# Editing a minibinder against a peptidoglycan-associated protein

A surface that mixes charged side chains, tyrosine rings and exposed backbone poses an awkward chemical problem: a binder must cover the nonpolar parts without stranding polar groups away from water. This site, on a peptidoglycan-associated protein from a Deltaproteobacteria bacterium, spread those features across a helix, a neighboring strand and several loops.

Target sequence: MKQEPSETVVQAPTGPEPVAPPTVKEPIKATPLEKKGPDAAKAAEEERRKREEEAKRKAEELARRRAEEAKRAEEARRKAEEERRRAEEERRKAEAARKIEQSLVTKKEPGIEGEVKETPLLRDIHFDFDKYNIRPADGEILRENAAVLKTIFQRDPNAKVQIEGHCDERGTAEYNLALGERRAQSAKQFLISLGLPADRITTISYGEDKPLDPRHNEEAWAKNRRAHFIILPK

Starting binder sequence: DAYEEMKKKIKEAIKSGEVSKRAFKILASMYVGDEFIPMSELSKEDWENFKKIMKVIREPFKLRRKDPEKFKEMLKKIKKELLG

This is the structural model for those sequences.
């Protein structure tokens, strides 16, 4: 399958030689010693008039040439600037994609056929006890995650992300399964509001079953109240 | 078929009085999202009834780990058929 080149070669205008504007109207030179009488003076005046008209026409032609050359140069500069902007954007996208690819860690997830991928560039978000709303600081993390996901989805049109909802141990298992689902759904809805496609984002709740820190104190529980992001196998 | 099995279990549990239609609405609110019920509005009795319906669907609920979107779609369809 052929790819169209995305680069545009900027050609400098190779228009006609620059034509200097007439800087001086040619002085009318009289040849007084050889031209006597009314017929000679009349002929000299007519010849000077012809020279002035020719100089005017040449100046106008030069001006048109310069205007056309300037117009082509401006258009070429505008195209070159646009091409440079596109090239910079493509380089930034490629660099972001390489960073993400280099950061991927393959992992086996129970209940999923194949291996999932994780990256520290998709950061966990956290929740207050018994809540599933997105806190302002976690909204900033989700904006950063959204940029990472947009890069992933653009580079792989079949990529899907799964948001895992997690809770600390307090409460019943059934309550925490529901709470974890609400946490994952809250994160999903936030990402959708940032322009990510809903059909590329799935949710699951692990409730209290996969603590990040199994200790029985607030420090551990705060770590466990989270949404975590994994990239599903194709 | 996991859809028919789940539908049958829910329907029979509602008919027998083992679980209420409200218990099923709570389940659907958590996993389908069509009728949002804030968790703060659920009573202790509501949570006990939710626990009962979770036991009724214990085996079909395992599908959720394999294919959570299919599970949600099945539940949404059952909700529409049983609750309107």

All structures and binding outcomes here came from computational prediction, and none was measured. The binder had 84 residues, so every residue numbered above 100 belongs to the target.

Initially, binder S29 and I37 hydrogen-bonded to target R182, while M30, F36, M39, W47 and F50 lay against the target helix. Binder R64 and K72 hydrogen-bonded to the strand. Each trial was built on, and compared with, the best design so far, called the baseline.

## Trial 1: F36V, E69M and K72Q

Under F36V, E69M and K72Q, predicted affinity fell sharply. Binder F36 had rested against target Y132 and R182, E69 had touched T202, and K72 had formed a salt bridge with E181. The variant could not be placed reliably, perhaps because it lacked both the ring and the positive charge.

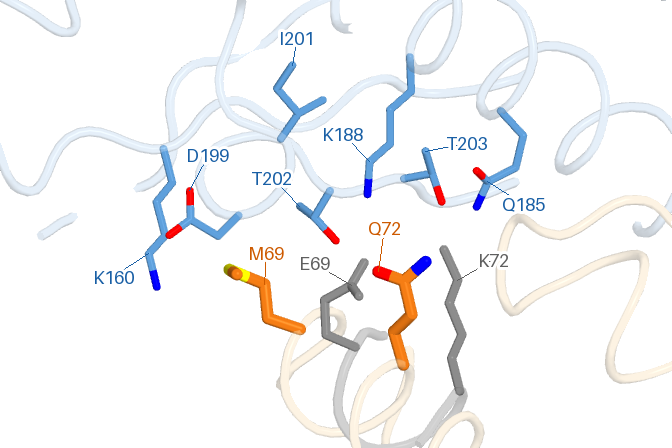
K72Q and E69M near target K188, T202 and T203, with old side chains gray, new ones orange and target residues blue. Here and below, any dashes link polar atoms that lie close in one sampled model; the description keeps to bonds found in a majority of the models.

## Trial 2: F61Y, R65K and K72G

F61Y, R65K and K72G were predicted to make the design bind far worse. Binder F61 had grazed target L177 and R65 had leaned on Y206, but no dependable arrangement emerged afterward. Glycine could not supply K72's bonds to E181 and T203, and may also have loosened its helix.

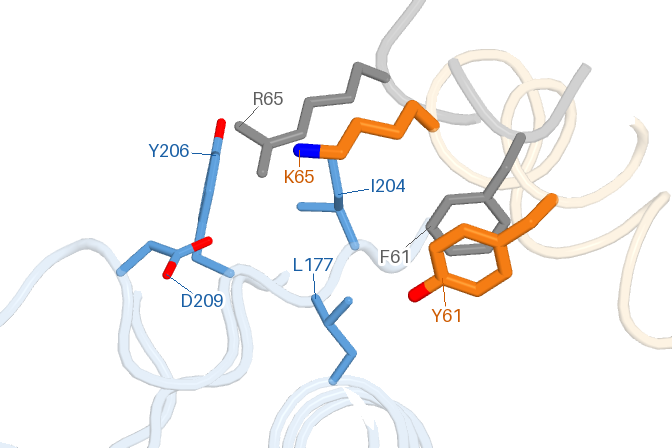
R65K and F61Y beside target L177, I204 and Y206.

## Trial 3: M30D, R64V and R65W

With M30D, R64V and R65W, modelled affinity was severely compromised. The new contacts were uncertain. Aspartate brought a charge to where binder M30 had covered target A178 and R182, and valine's side chain could not replace R64's hydrogen bond to the S205 backbone.

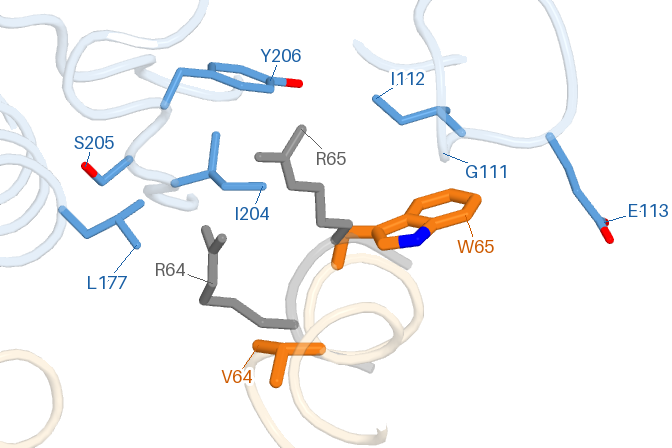
R65W and R64V overlaid on the baseline pose, near target I204, S205 and Y206.

## Trial 4: S29T, M30Y and M39L

S29T, M30Y and M39L were computed to be strongly unfavorable for binding. Binder S29 and M30 had met target R182, while M39 lay among Y132, Y175, A178 and L179. Branched or bulkier replacements may have fitted poorly, though there was no trustworthy complex to inspect.

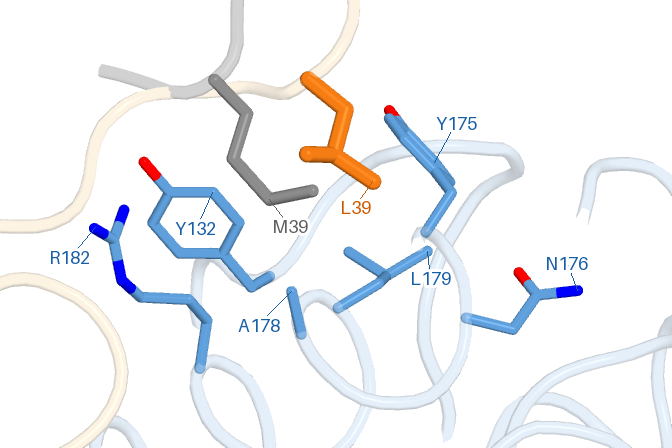
M39L overlaid on the baseline pose, among target Y132, Y175, A178 and L179.

## Trial 5: K51E, R64P and E69L

The predicted binding outlook for K51E, R64P and E69L was very negative. Binder K51 had touched target E174, R64 had met I204 and S205, and E69 had met T202. The variant's placement was unresolved, with repulsion from E174 and a proline-distorted helix both plausible causes.

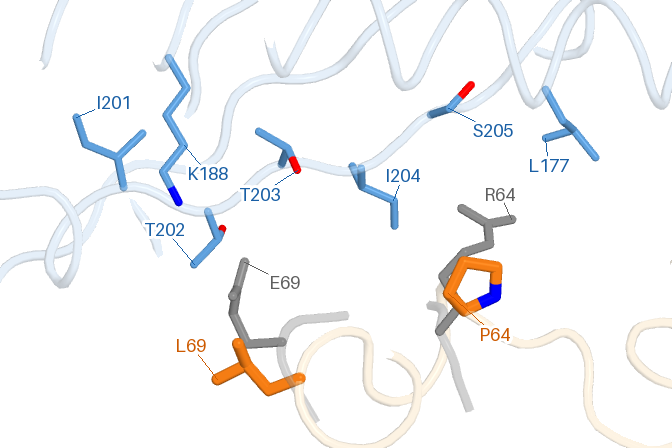
E69L and R64P overlaid on the baseline pose, along target T202 through S205.

## Trial 6: Y31R, M39Y and K72Y

The Y31R, M39Y and K72Y variant greatly underperformed the baseline in predicted binding. Binder Y31 and K72 had both contacted target E181. Arginine at 31 might in principle have replaced the lost salt bridge, but the variant found no convincing position on the target.

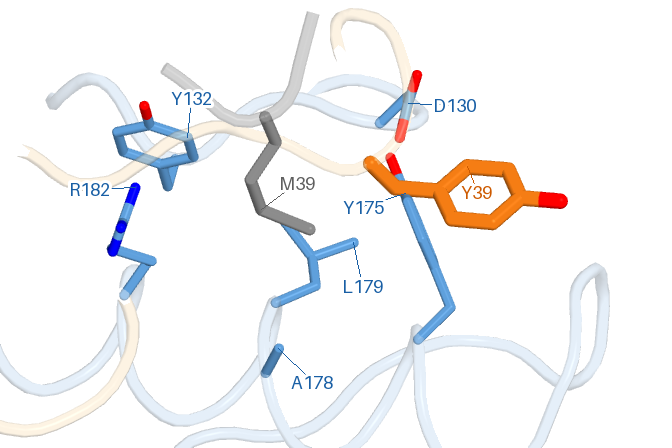
M39Y overlaid on the baseline pose, near target D130, Y132 and Y175.

## Trial 7: F36E, I37E and M39G

Under F36E, I37E and M39G, expected affinity dropped steeply. This binder loop had covered target Y132, Y175 and R182. Stripping its hydrophobic side chains probably removed much of the drive to bury that surface, and the bound geometry became uncertain.

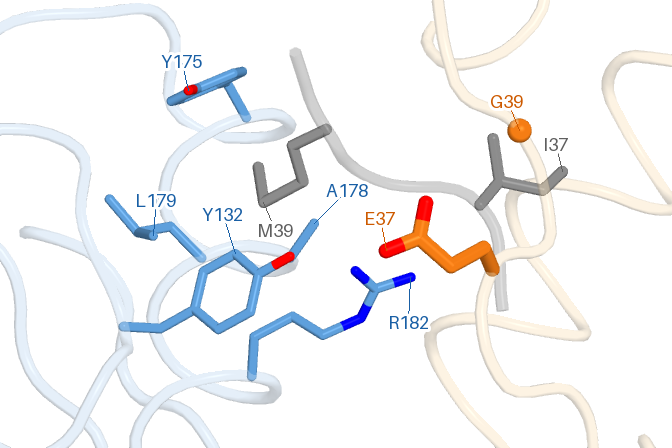
M39G and I37E overlaid on the baseline pose, near target Y132, Y175 and R182.

## Trial 8: M30Y, F50L and K72F

M30Y, F50L and K72F made the design a much poorer binder in the prediction. Binder M30 and F50 had shared target A178, and K72 had paired with E181. No new contacts could be trusted, but phenylalanine cannot form a salt bridge, which may have contributed.

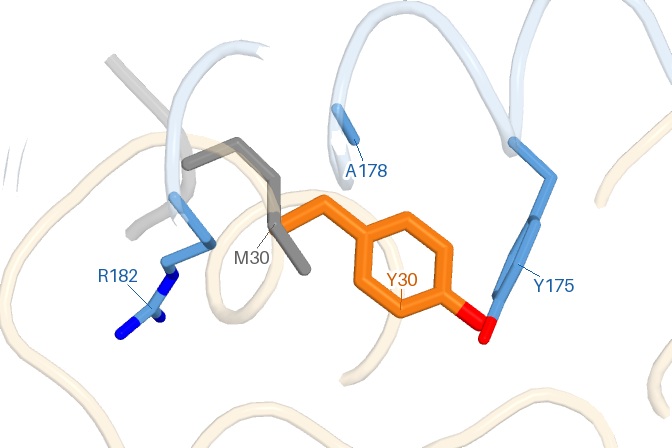
M30Y beside target Y175, A178 and R182.

## Trial 9: K51R, F61L and R65M

Computed affinity was compromised by K51R, F61L and R65M, plainly but less severely than in the preceding trials. The original binder residues had met target E174, L177 (marginally) and Y206, respectively. The variant lacked a reliable placement, so contacts did not explain the smaller loss.

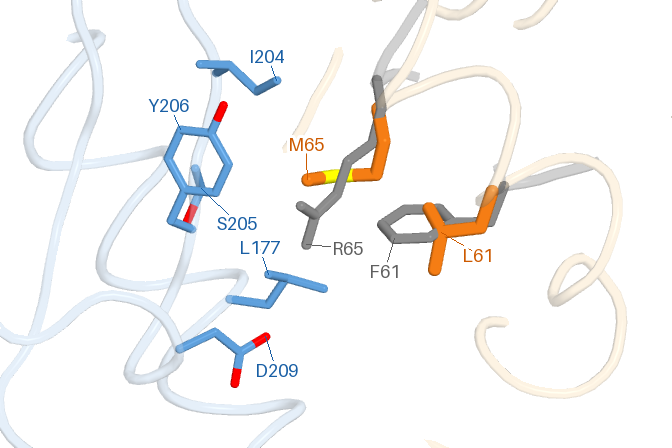
R65M and F61L near target L177, I204 and Y206.

## Trial 10: S29T, F36E and K72R

S29T, F36E and K72R were highly unfavorable for predicted binding, leaving no credible docked structure. Arginine preserved the charge that had paired with target E181. The cost may therefore have come from its different shape, or from disturbing the contacts of binder S29 and F36 around R182.

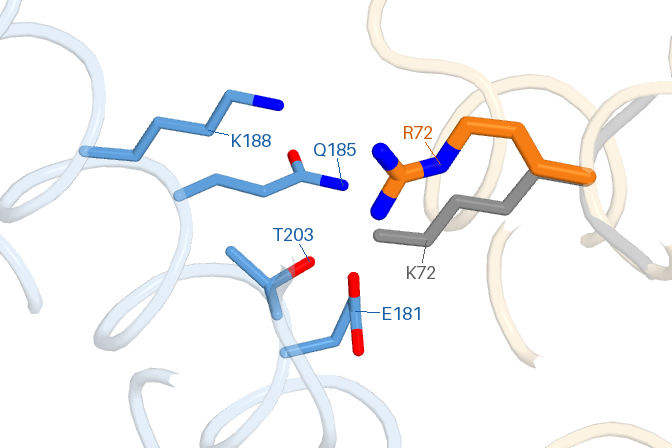
K72R overlaid on the baseline pose, near target E181 and T203.

## Trial 11: M30Y, F50N and R65N

For M30Y, F50N and R65N, the modelled outlook was decidedly poor. Binder F50 had covered target E174 and A178, and R65 had reached Y206. Short, polar asparagines probably offered less packing surface, although the new interface was undetermined. The starting design remained the baseline.

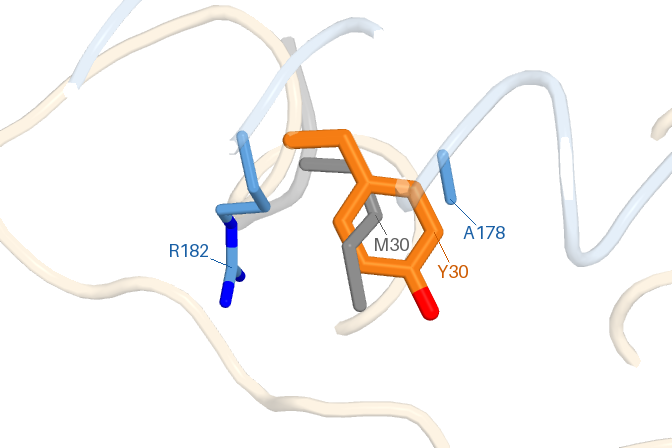
M30Y overlaid on the baseline pose, beside target A178 and R182.

## Trial 12: M30A, Y31F and I37T

The M30A, Y31F and I37T variant far outperformed the baseline in predicted binding and replaced it. Binder A30 only brushed target A178 and R182, which methionine had pressed against. F31, lacking tyrosine's hydroxyl, extended its contact from E181 to the nonpolar L177 and A178. T37 made only glancing contact with Y175.

The backbone hydrogen bonds from binder positions 29 and 37 to target R182 gave way to one from D34. Binder M39 also gained contact with D130, and P68 with I204. A smaller residue at 30 may have let the binder reseat against the helix, but no edit was tested alone.

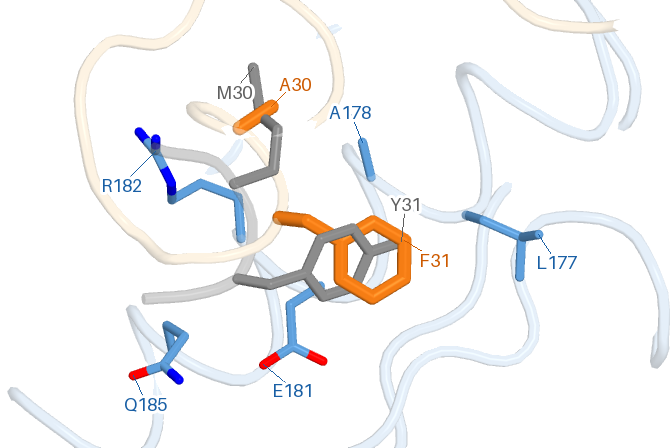
Y31F and M30A against target L177, A178, E181 and R182.

## Trial 13: E35D, R64S and E69A

Under E35D, R64S and E69A, computed affinity went down markedly. None of the shortened side chains held a steady contact, so the hydrogen bonds from binder R64 and E69 to the backbone of target S205 and T203 disappeared. The binder shifted, losing D34's bond to R182 and the contacts of M39 with D130 and L42 with Y175. A new salt bridge from R65 to target D209 apparently could not compensate.

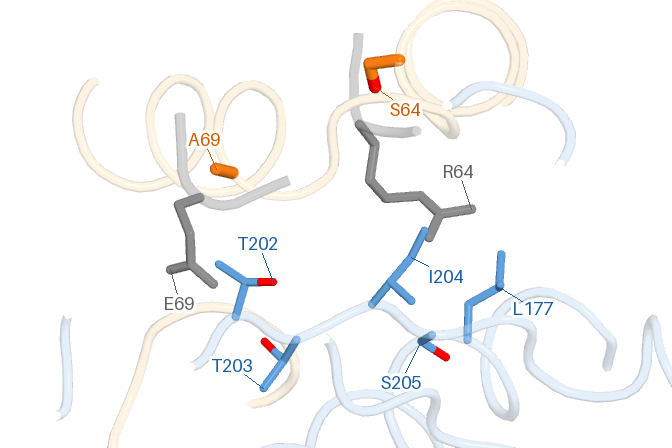
E69A and R64S along target T202 through S205.

## Trial 14: W47G, M54F and R65F

W47G, M54F and R65F were predicted to make the design bind better, and all were carried into the baseline. Binder F54 kept methionine's contact with target E174 and added L177, while F65 kept I204 and Y206 and added G111.

G47 gave up tryptophan's contact with Y175 and scarcely reached T172, and binder P68 left I204. The new rings' nonpolar packing plausibly outweighed these losses, so the glycine itself need not have helped.

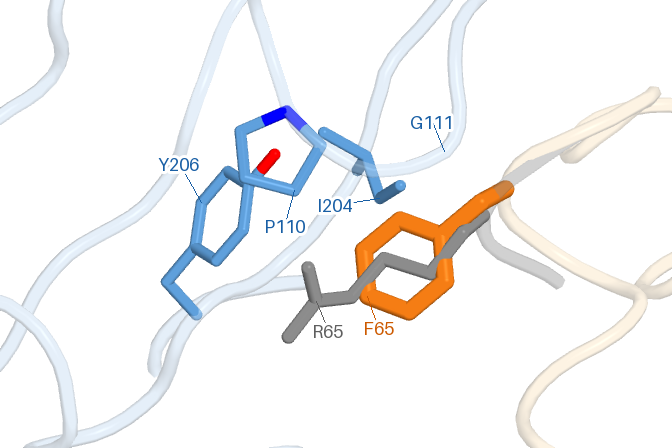
R65F among target P110, G111, I204 and Y206.

## Trial 15: G33R, M39Y and L42W

Predicted affinity was badly compromised by G33R, M39Y and L42W. Binder R33 gained hydrogen bonds to target Q185 and Q189, and W42 retained leucine's contact with Y175. Y39, however, held only Y175, whereas methionine had also reached F129, D130 and G171. A rigid ring probably could not follow the flexible chain into that recess.

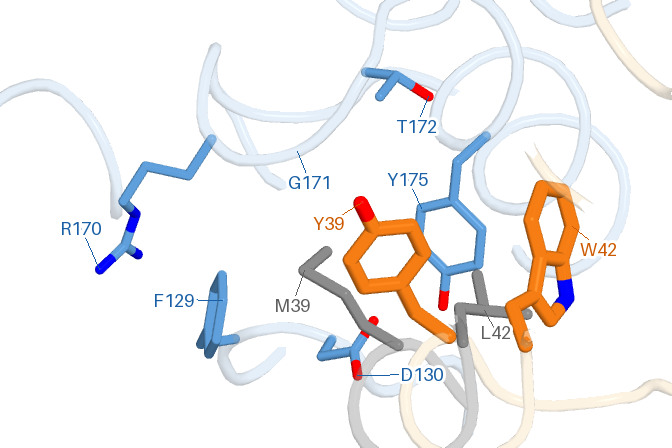
M39Y and L42W near target F129, D130, G171 and Y175.

## Trial 16: E35Q, F36A and F54L

E35Q, F36A and F54L were very unfavorable for modelled binding. Binder position 35 stayed at the fringe of target R182. A36 retained Y132 but lost Y175, L179 and R182, while L54 no longer reached L177. Binder E69's salt bridge with K188 also vanished. The smaller side chains seemed unable to span the surfaces that the rings had covered.

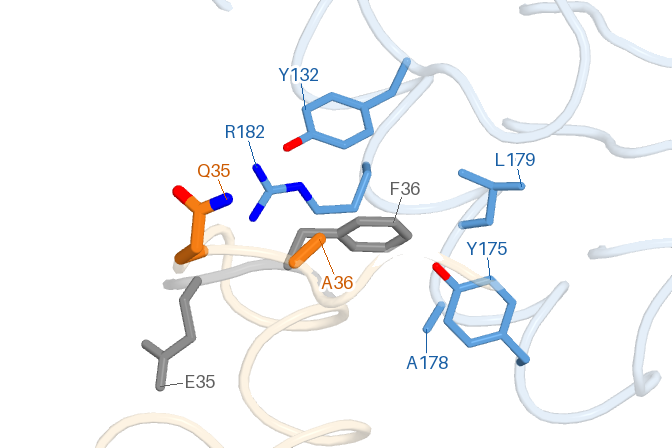
F36A and E35Q near target Y132, Y175, L179 and R182.

## Trial 17: G33Q, R64L and K66N

The computed outlook for G33Q, R64L and K66N was strongly negative. Binder Q33 made fuller contact with target Q185, and position 66 had no steady partner before or after. L64 lost the hydrogen bond to S205, which may have loosened the wider interface: binder F65 left I204, E69 parted from K188, and F31 lost its backbone bond to Q185.

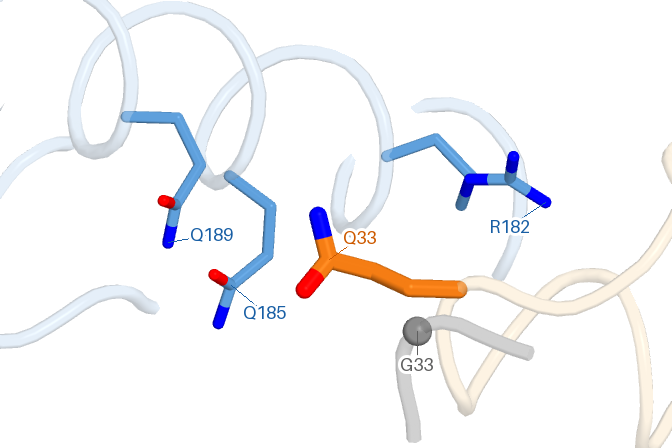
G33Q beside target R182, Q185 and Q189.

## Trial 18: A30D, R64L and K66Q

The A30D, R64L and K66Q variant fell far short of the baseline in predicted binding, and its placement was unreliable. Binder A30 had sat lightly against target A178, R182 and Q185. Aspartate may have been costly to bury there despite the nearby arginine, and leucine again removed the group that bonded to S205.

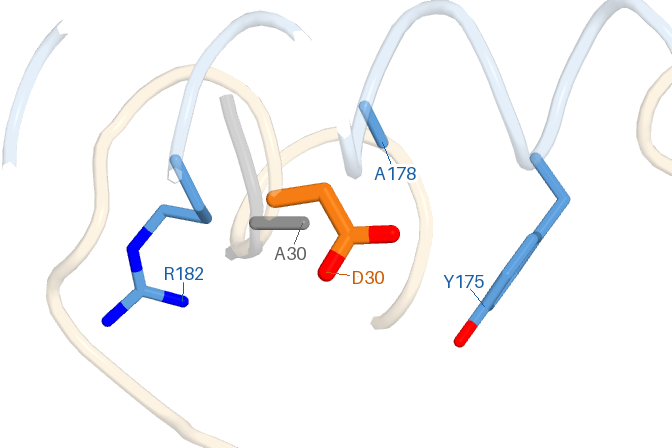
A30D overlaid on the baseline pose, near target Y175, A178 and R182.

## The resulting design: M30A, Y31F, I37T, W47G, M54F and R65F

The best design came from trial 14 and included the edits of trial 12. Its predicted binding was far better than that of the start, and its interface was modelled with confidence.

Final binder sequence: DAYEEMKKKIKEAIKSGEVSKRAFKILASAFVGDEFTPMSELSKEDGENFKKIFKVIREPFKLRFKDPEKFKEMLKKIKKELLG

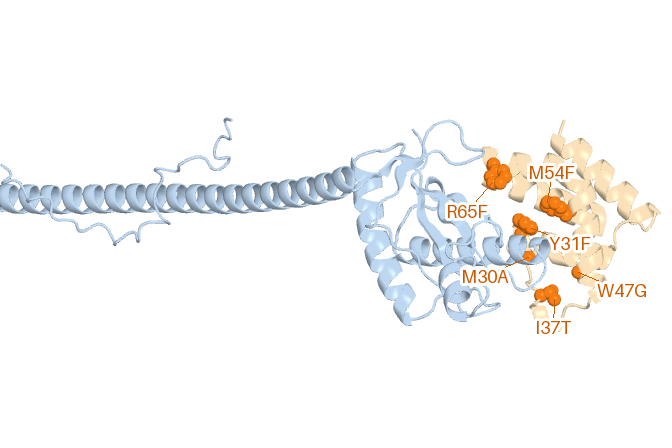
The final complex, with the target pale blue, the binder pale orange and side chains that differ from the start as orange spheres.

## What this target wants from a binder

Because the edits came in groups, preferences at single positions are inferences. Along the target helix, the predictions favored aromatic cover: binder F31, F54 and F61 around L177, F50 over E174 and Y175, and F36 across Y132, Y175, L179 and R182. They also favored a small residue at 30, a flexible methionine at 39 reaching F129 and D130, and a backbone hydrogen bond from D34 to R182.

Along the target strand, they favored long polar side chains: binder R64 bonding to the S205 backbone, and E69 and K72 bonding to T203 while pairing with K188 and E181, respectively. Phenylalanine at 65 suited the adjacent I204 and Y206.

The changes to avoid, all seen only in variants predicted to bind worse, were tyrosine or aspartate at binder position 30, loss of the ring at 36, and replacement of M39, R64, E69 or K72.